# Side-chain substitutions in a minibinder directed at the phosphocarrier protein HPr

The target was the phosphocarrier protein HPr: MSTRTTTIAAASGLHARPAAMFVQAASKSGLAVTIGRPGETPVDARSILSVMGLGAKFGETVELSAEGDNADEVLDTLVANLQTDPEA

The starting design was a 92-residue minibinder: SLSNAEGDRVAIAFAQWLFKDNGRRPVAVEVRGRRYVFEFETAADTLREIFGGMMTDEQFRELKAAIKGVRESEAAWSRSLKILVRIAKANM

This is the structural model for those sequences.
């Protein structure tokens, strides 16, 4: 299992377009990726209902986890996604 | 009424539709063996058919109005997805 921690760069938080972009990237990976606040039960990163329900705000810290081949590469891609504000 | 997984699949497909040139390219989703296609002129009606009684008349009007603006406004784009996600989560 691979893990990464990052902050939400989207000024509006992980909602709407930023969330949709993230979920599509996680879904495209083919891996079971999870996202959550550190120390809390994570949610399925491939679920837009769950990701938008998480309500992660601008500057908030989140933890990503994945298993499988290329998990490190997948997580690095998703971290880069979260560190980009697609609405800027 | 839709299951959580079904609602999530519909929401993902709708988000994909919004991404594909702001609703200019059709996207299909299958729900309980029926195939639905999102197109700009009818997307709100299609979602109403999928969600049935779980979508109130007010939500339908709000969603339809937001979808009309998705090609011209980031706010309408975002509102369209937020309204749908809220409807889908009410089944959870």
């Amino acid at each position: 299992m691979s893990t990464r921690t990052t902050t939400i760069a989207a000024a509006s938080g992980l909602h709407a377009r930023p969330a949709a972009m993230f979920v599509q990237a996680a879904s495209k990976s083919g891996l079971a990726v999870t996202i959550g606040r550190p120390g809390e039960t994570p949610v399925d990163a491939r679920s837009i209902l769950s990701v938008m329900g998480l309500g992660a705000k601008f500057g908030e810290t989140v933890e990503l986890s994945a298993e499988g081949d290329n998990a490190d590469e997948v997580l690095d891609t998703l971290v880069a996604n979260l560190q980009t504000d697609p609405e800027a | 009424s839709l299951s959580n997984a079904e609602g999530d699949r519909v929401a993902i497909a709708f988000a994909q539709w919004l991404f594909k040139d702001n609703g200019r390219r059709p996207v299909a989703v299958e729900v309980r063996g029926r195939r639905y296609v999102f197109e700009f002129e009818t997307a709100a009606d299609t979602l109403r058919e999928i969600f049935g009684g779980m979508m109130t008349d007010e939500q339908f009007r709000e969603l339809k109005a937001a979808i009309k603006g998705v090609r011209e406004s980031e706010a309408a784009w975002s509102r369209s997805l937020k309204i749908l996600v809220r409807i889908a989560k009410a089944n959870m």

The site on HPr comprised two main stretches, one from His15 to Gln24 and the other from Arg46 to Gly53, each running from a loop into a helix, together with Glu87 on a separate loop. The binder faced this surface with its first and fourth helices.

All structures and outcomes were computed rather than measured, each effect being judged by comparing predicted interfaces. Every round introduced substitutions into the current lead, the best binder design up to that point.

## 1. Valine 85 to alanine

Val85, on the binder's fourth helix, rested against the target's Leu49 and Met52. For the alanine variant, predicted affinity declined sharply, and the starting design was retained. The variant could not be placed reliably on HPr. Removing two methyl groups probably left this hydrophobic patch poorly covered.

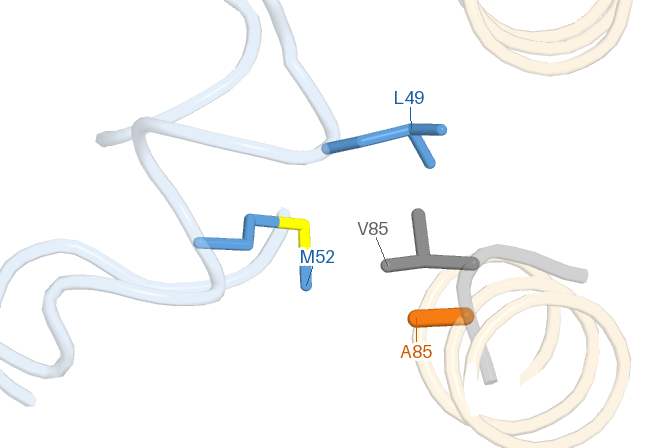
Valine 85 to alanine, overlaid on the earlier pose, with the old side chain gray, the new one orange, and target Leu49 and Met52 blue. These views use one predicted model apiece and draw its polar contacts as dashes; some don't hold up in repeat predictions, and the text doesn't count them.

## 2. Glutamate 74 to tryptophan

The binder's Glu74, on the fourth helix, formed a salt bridge with the target's Arg17 and lay near its like-charged Glu87. Tryptophan pushed predicted binding steeply downward and was rejected. No dependable binding mode emerged; a bulky ring may have been hard to accommodate between these charged groups.

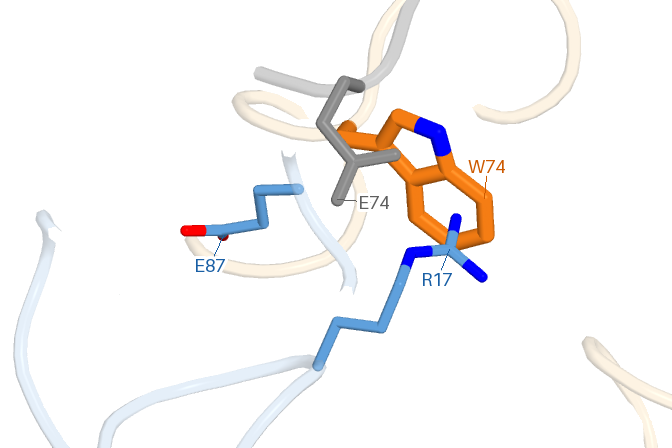
Glutamate 74 to tryptophan, overlaid on the earlier pose, with target Arg17 and Glu87.

## 3. Lysine 82 to phenylalanine

Lys82, on the binder's fourth helix, only grazed the target's His15, Ala16 and Met52. With phenylalanine present, modelled binding appeared unaffected, and lysine stayed. The ring merely brushed His15 and Met52, apparently burying too little surface to matter.

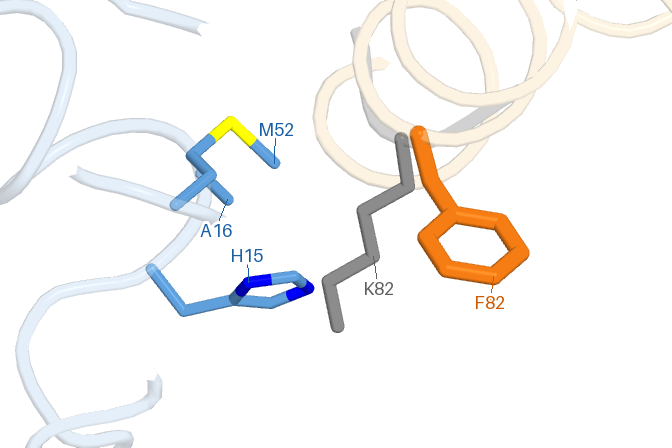
Lysine 82 to phenylalanine, with target His15, Ala16 and Met52.

## 4. Leucine 81 to tyrosine

The binder's Leu81, also on the fourth helix, sat against the target's Ala16 and Met52. Relative to the current lead, the computed outcome for tyrosine was strongly negative, and leucine was kept. The complex could not be modelled with confidence. A large ring tipped with a hydroxyl plausibly suited this nonpolar space poorly.

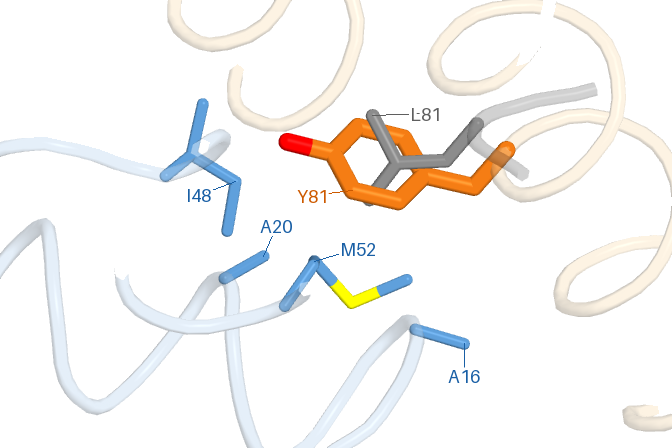
Leucine 81 to tyrosine, with target Ala16, Ala20, Ile48 and Met52.

## 5. Leucine 81 to phenylalanine

The same leucine, beside the target's Ala16 and Met52, was next replaced by phenylalanine. Predicted engagement waned, so the lead was unchanged. The ring kept both contacts and also reached the target's Ile48. Since both aromatic residues fared worse than leucine, shape probably mattered more here than added contact.

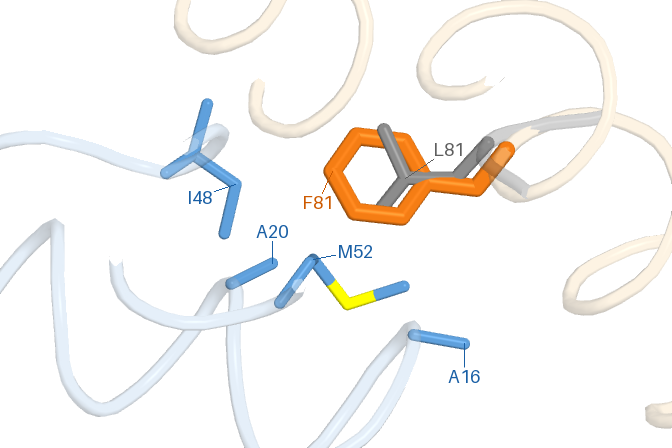
Leucine 81 to phenylalanine, with target Ala16, Ala20, Ile48 and Met52.

## 6. Aspartate 8 to leucine and phenylalanine 19 to aspartate

On the binder's first helix, Asp8 hydrogen-bonded to the target's Ser47 and the backbone of its Ile48 and Leu49, while Phe19 lay against the target's Met21 and Gln24. For the double variant, predicted affinity fell steeply, and neither substitution was kept. No reliable complex was obtained. Lost hydrogen bonds, lost aromatic packing or both could have been responsible.

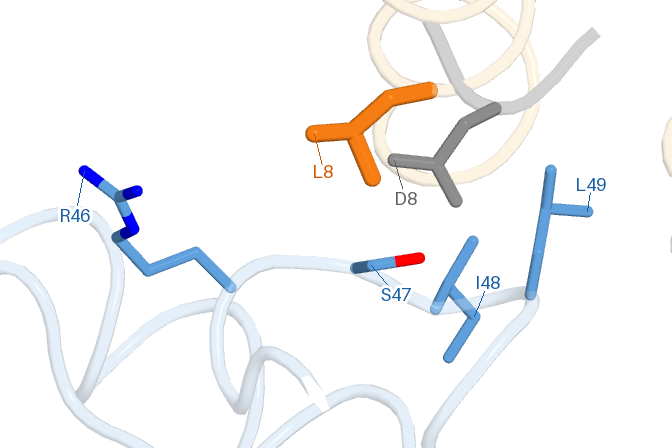
Aspartate 8 to leucine, with target Arg46, Ser47, Ile48 and Leu49.

## 7. Isoleucine 12 to phenylalanine

Ile12, on the binder's first helix, touched the target's Ile48. Phenylalanine pushed predicted binding upward, and the variant became the current lead. The ring settled against the target's Val23 and Ser27 instead, suggesting that its longer reach improved the fit. Elsewhere, binder Ala11 met target Leu49 and binder Asn22 hydrogen-bonded to target Arg17, although binder Asp8 lost its bond to the Ile48 backbone.

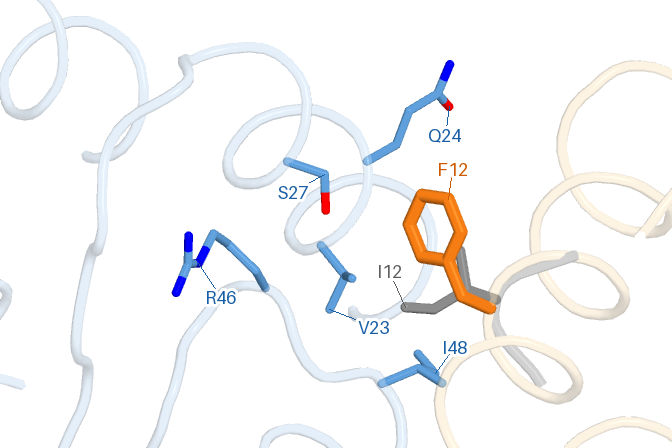
Isoleucine 12 to phenylalanine, with target Val23, Gln24, Ser27 and Ile48.

## 8. Lysine 82 to glutamate

In the new lead, the binder's Lys82 made only glancing contact with the target's Met52. With glutamate present, modelled binding appeared enhanced, and the substitution was carried forward. Glu82 lay against the target's His15 and hydrogen-bonded to it. A carboxylate can accept a hydrogen bond from histidine, as neither lysine nor phenylalanine readily does, which likely explained the gain.

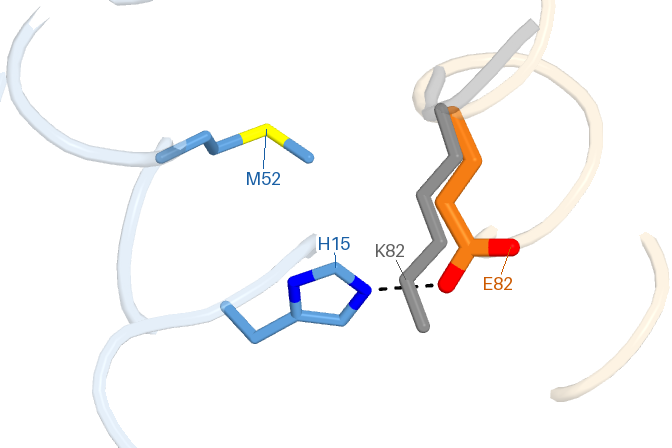
Lysine 82 to glutamate, with target His15 and Met52.

## 9. Aspartate 8 to isoleucine

The binder's Asp8 was hydrogen-bonded to the target's Ser47 and touched its Leu49. Against the current lead, the computed outcome for isoleucine was strongly negative, and aspartate remained. The variant had no well-defined placement. Aspartate is well suited to hydroxyl and backbone amide groups at the start of a helix, which a hydrocarbon side chain would presumably leave unsatisfied.

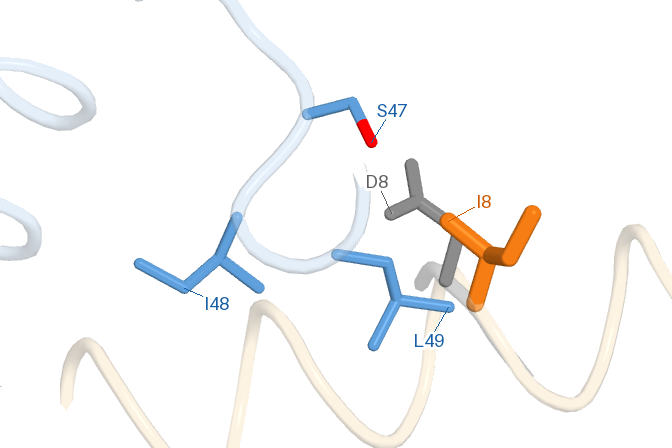
Aspartate 8 to isoleucine, overlaid on the earlier pose, with target Ser47, Ile48 and Leu49.

## 10. Asparagine 22 to glutamine

Asn22, in a binder loop, hydrogen-bonded to the target's Arg17. Predicted engagement by the glutamine variant weakened, and it was set aside. Gln22 found no stable partner on HPr, and binder Phe19 stopped packing against Arg17, although binder Asp8 and Glu74 gained contacts. The extra methylene probably carried the amide out of position.

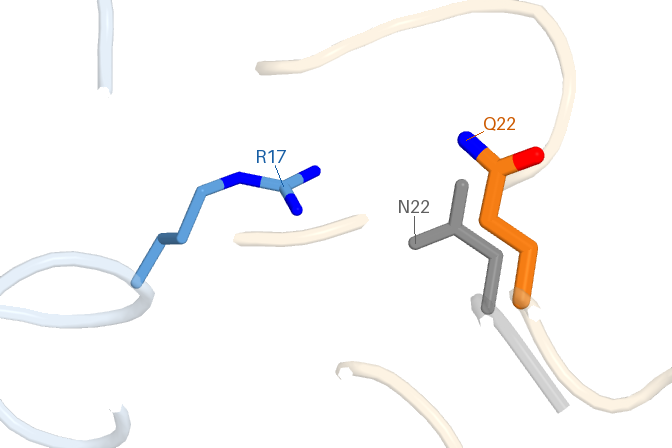
Asparagine 22 to glutamine, with target Arg17.

## 11. Tryptophan 77 to isoleucine

Trp77, on the binder's fourth helix, leaned on the target's Ala16 and Arg17. For the isoleucine variant, predicted affinity held steady, leaving the lead as it was. Ile77 scarcely reached Arg17, but binder Phe19 now met Ala16 and made a backbone hydrogen bond with Arg17, while some other first-helix packing was lost. These changes may have cancelled out.

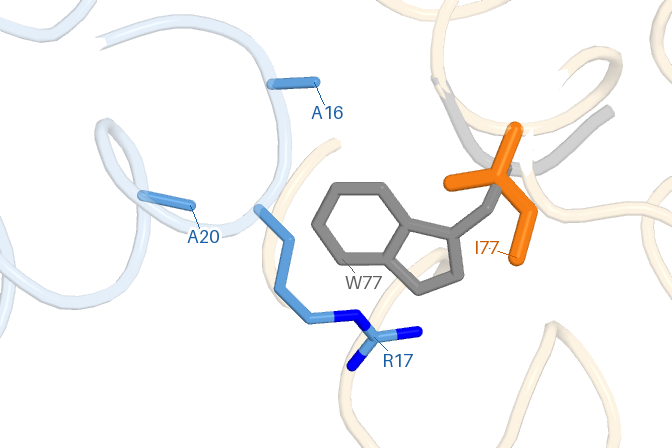
Tryptophan 77 to isoleucine, with target Ala16, Arg17 and Ala20.

## 12. Glycine 7 to methionine and tryptophan 77 to arginine

Gly7, on the binder's first helix, skimmed the target's Leu49, and binder Trp77 lay against target Ala16 and Arg17. Together the substitutions pushed predicted binding far upward, and both entered the lead.

Met7 still only skimmed Leu49, and Arg77 placed a positive charge near Arg17, so their own contacts did not explain the gain. Elsewhere, binder Asp8 regained hydrogen bonds to the target's Ile48 and Leu49 backbone, and binder Gln16 exchanged packing for a hydrogen bond with target Gln24, while binder Phe12 and Phe19 lost some packing. The first helix may have seated better, but neither substitution could be credited alone.

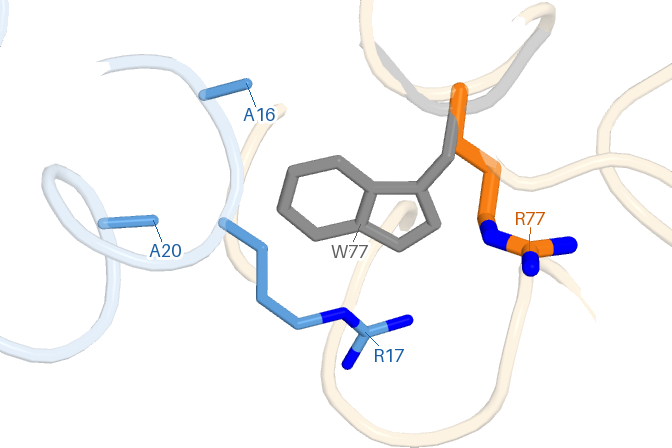
Tryptophan 77 to arginine, with target Ala16, Arg17 and Ala20.

## 13. Lysine 89 to histidine

Lys89, late in the binder's fourth helix, hydrogen-bonded to the backbone of the target's Leu49. With histidine present, modelled binding appeared unaffected, and lysine was retained. His89 bonded to the same backbone, suggesting that either donor could serve.

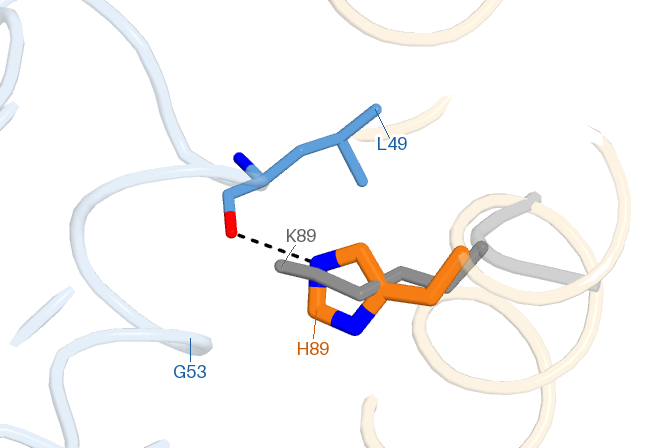
Lysine 89 to histidine, with target Leu49 and Gly53.

## 14. Lysine 89 to asparagine

The same lysine, bonded to the target's Leu49 backbone, was then replaced by asparagine. The computed outcome was flat relative to the current lead, which stood. The shorter Asn89 made no consistent contact with HPr, implying that this hydrogen bond contributed little.

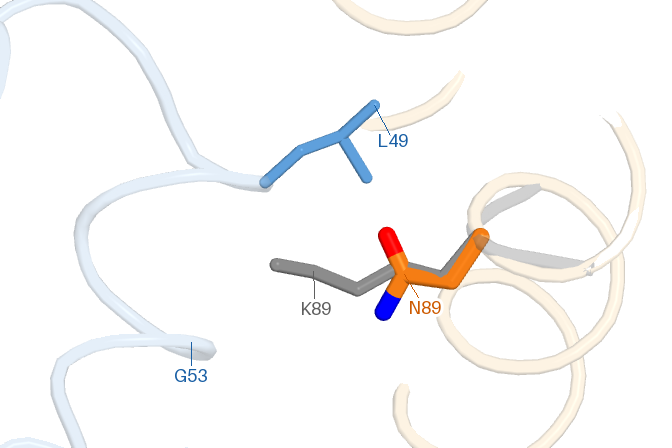
Lysine 89 to asparagine, with target Leu49 and Gly53.

## 15. Aspartate 8 to leucine and glutamine 16 to glutamate

On the binder's first helix, Asp8 hydrogen-bonded to the target's Ser47 and its Ile48 and Leu49 backbone, and Gln16 to the target's Gln24. Predicted engagement by the double variant dropped sharply, and it was discarded. Leu8 still touched Ser47 and Leu49 but made no hydrogen bonds, Glu16 hardly reached Gln24, and binder Lys89 lost its bond. Given round 9, removing aspartate was the likelier cause, though the glutamate may have contributed.

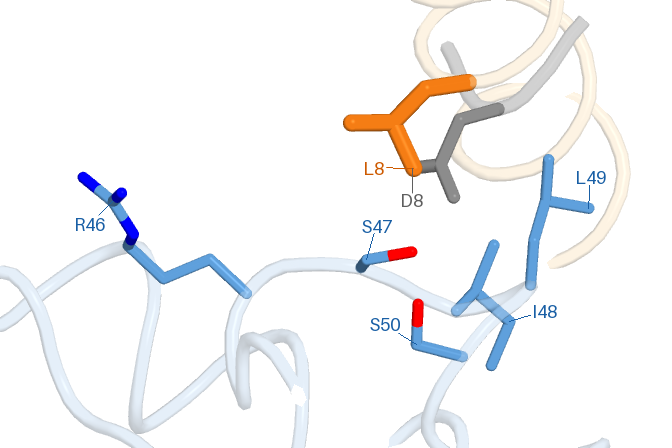
Aspartate 8 to leucine, with target Arg46 through Ser50.

## 16. Glutamate 82 to tyrosine and valine 85 to phenylalanine

The binder's Glu82 hydrogen-bonded to target His15, and its Val85 covered target Leu49 and Met52. For the double variant, predicted affinity held level, and the pair was not adopted. Tyr82 lost His15 and only brushed Met52, whereas Phe85 kept valine's partners and added the target's Gly53. Binder Lys89 again lost its bond. Broader packing may have offset the lost polar contacts, but the effects were not separated.

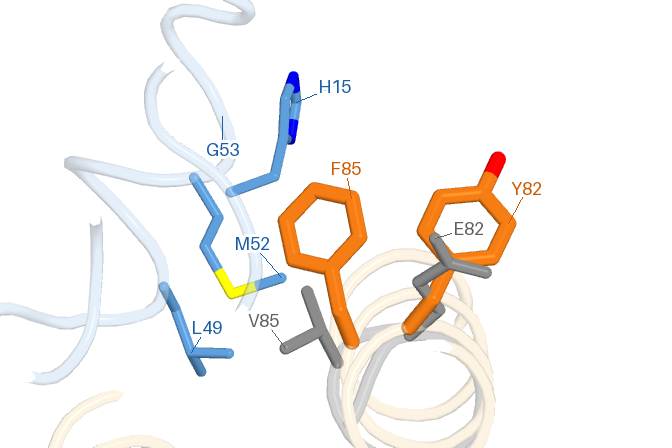
Glutamate 82 to tyrosine and valine 85 to phenylalanine, with target His15, Leu49, Met52 and Gly53.

## 17. Glutamine 16 to tryptophan

The binder's Gln16 hydrogen-bonded to the target's Gln24. Tryptophan moved predicted binding in neither direction, so glutamine stayed. The indole lay across the target's Met21 and Gln24, and binder Phe12 reached target Ile48. Packing apparently replaced a hydrogen bond of similar value.

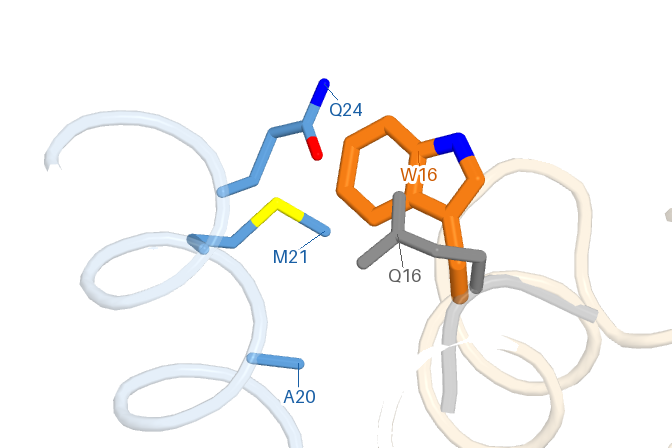
Glutamine 16 to tryptophan, with target Ala20, Met21 and Gln24.

## 18. Glutamate 74 to glutamine

The binder's Glu74 formed its salt bridge with the target's Arg17, close to target Glu87. With glutamine present, modelled binding appeared unaffected, and glutamate was kept. Gln74 hydrogen-bonded to Glu87, while Arg17 lost its bonds with binder Phe19 and Asn22 and was no longer close to binder Arg77. Relief of repulsion plausibly balanced the lost attractions.

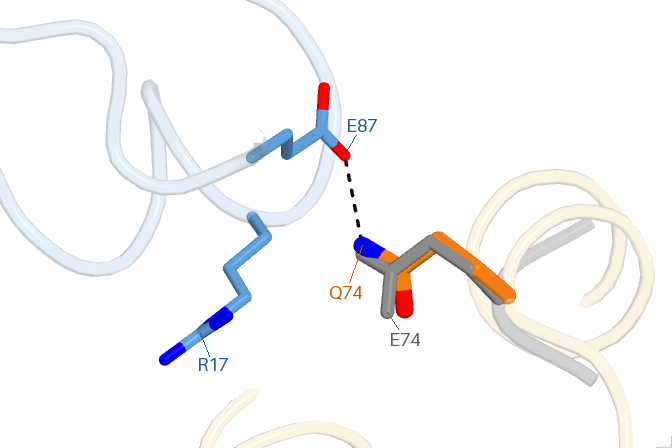
Glutamate 74 to glutamine, with target Arg17 and Glu87.

## 19. Alanine 5 to serine

Ala5, on the binder's first helix, had no lasting contact with HPr. The computed outcome for serine was neutral, and the lead was unchanged. Ser5 likewise found no partner, probably because it lay outside the interface.

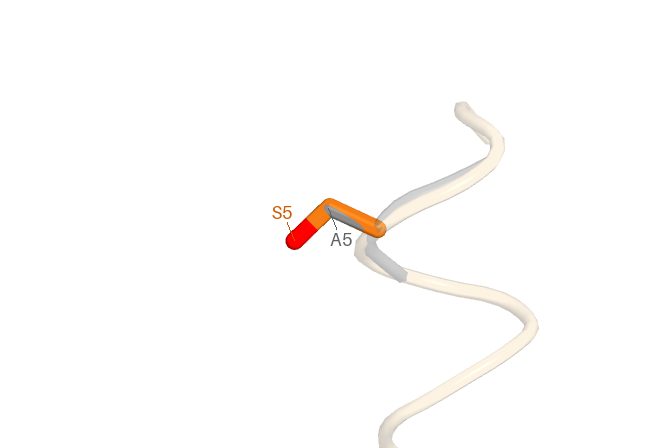
Alanine 5 to serine, with no target residue near enough to be drawn.

## The best design and the preferences of HPr

The best design arose in round 12 and combined glycine 7 to methionine, isoleucine 12 to phenylalanine, tryptophan 77 to arginine and lysine 82 to glutamate. Its interface was modelled with confidence, and its predicted binding was far better than that of the starting design.

Its sequence was: SLSNAEMDRVAFAFAQWLFKDNGRRPVAVEVRGRRYVFEFETAADTLREIFGGMMTDEQFRELKAAIKGVRESEAARSRSLEILVRIAKANM

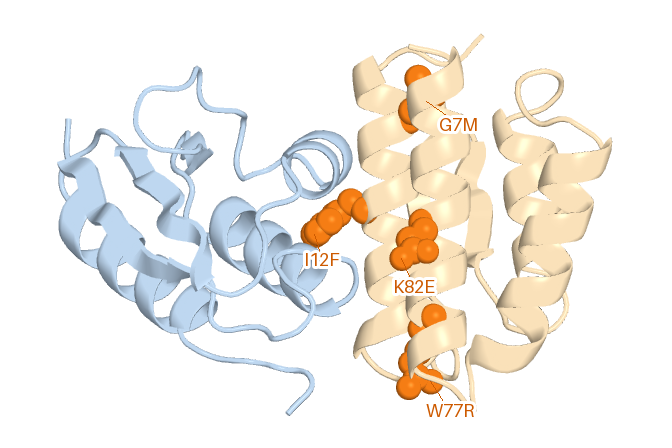
The final complex, with HPr pale blue, the binder pale orange and the side chains that differ from the start as orange spheres.

On the binder's first helix, the predictions favored aspartate at position 8, hydrogen-bonded to the target's Ser47 and adjacent backbone; every variant with a hydrophobic residue there fared far worse. They preferred phenylalanine to isoleucine at 12, against target Val23 and Gln24. Binder Phe19 covered target Ala16, Arg17 and Ala20 but was never varied alone. In the following loop, asparagine at 22 suited target Arg17 better than glutamine.

On the fourth helix, the predictions favored leucine over aromatic rings at 81 and a hydrophobic side chain larger than alanine at 85, together covering target Ala16, Leu49 and Met52. They preferred glutamate to lysine at 82, facing target His15, and accepted glutamate or glutamine at 74, but not tryptophan. Binder Met7 and Arg77 were favored as a pair, while positions 5, 16 and 89 tolerated the single substitutions tried. Overall, the modelled site rewarded well-fitted hydrophobic side chains flanked by accurately placed hydrogen bonds, and added bulk was no reliable route to improvement.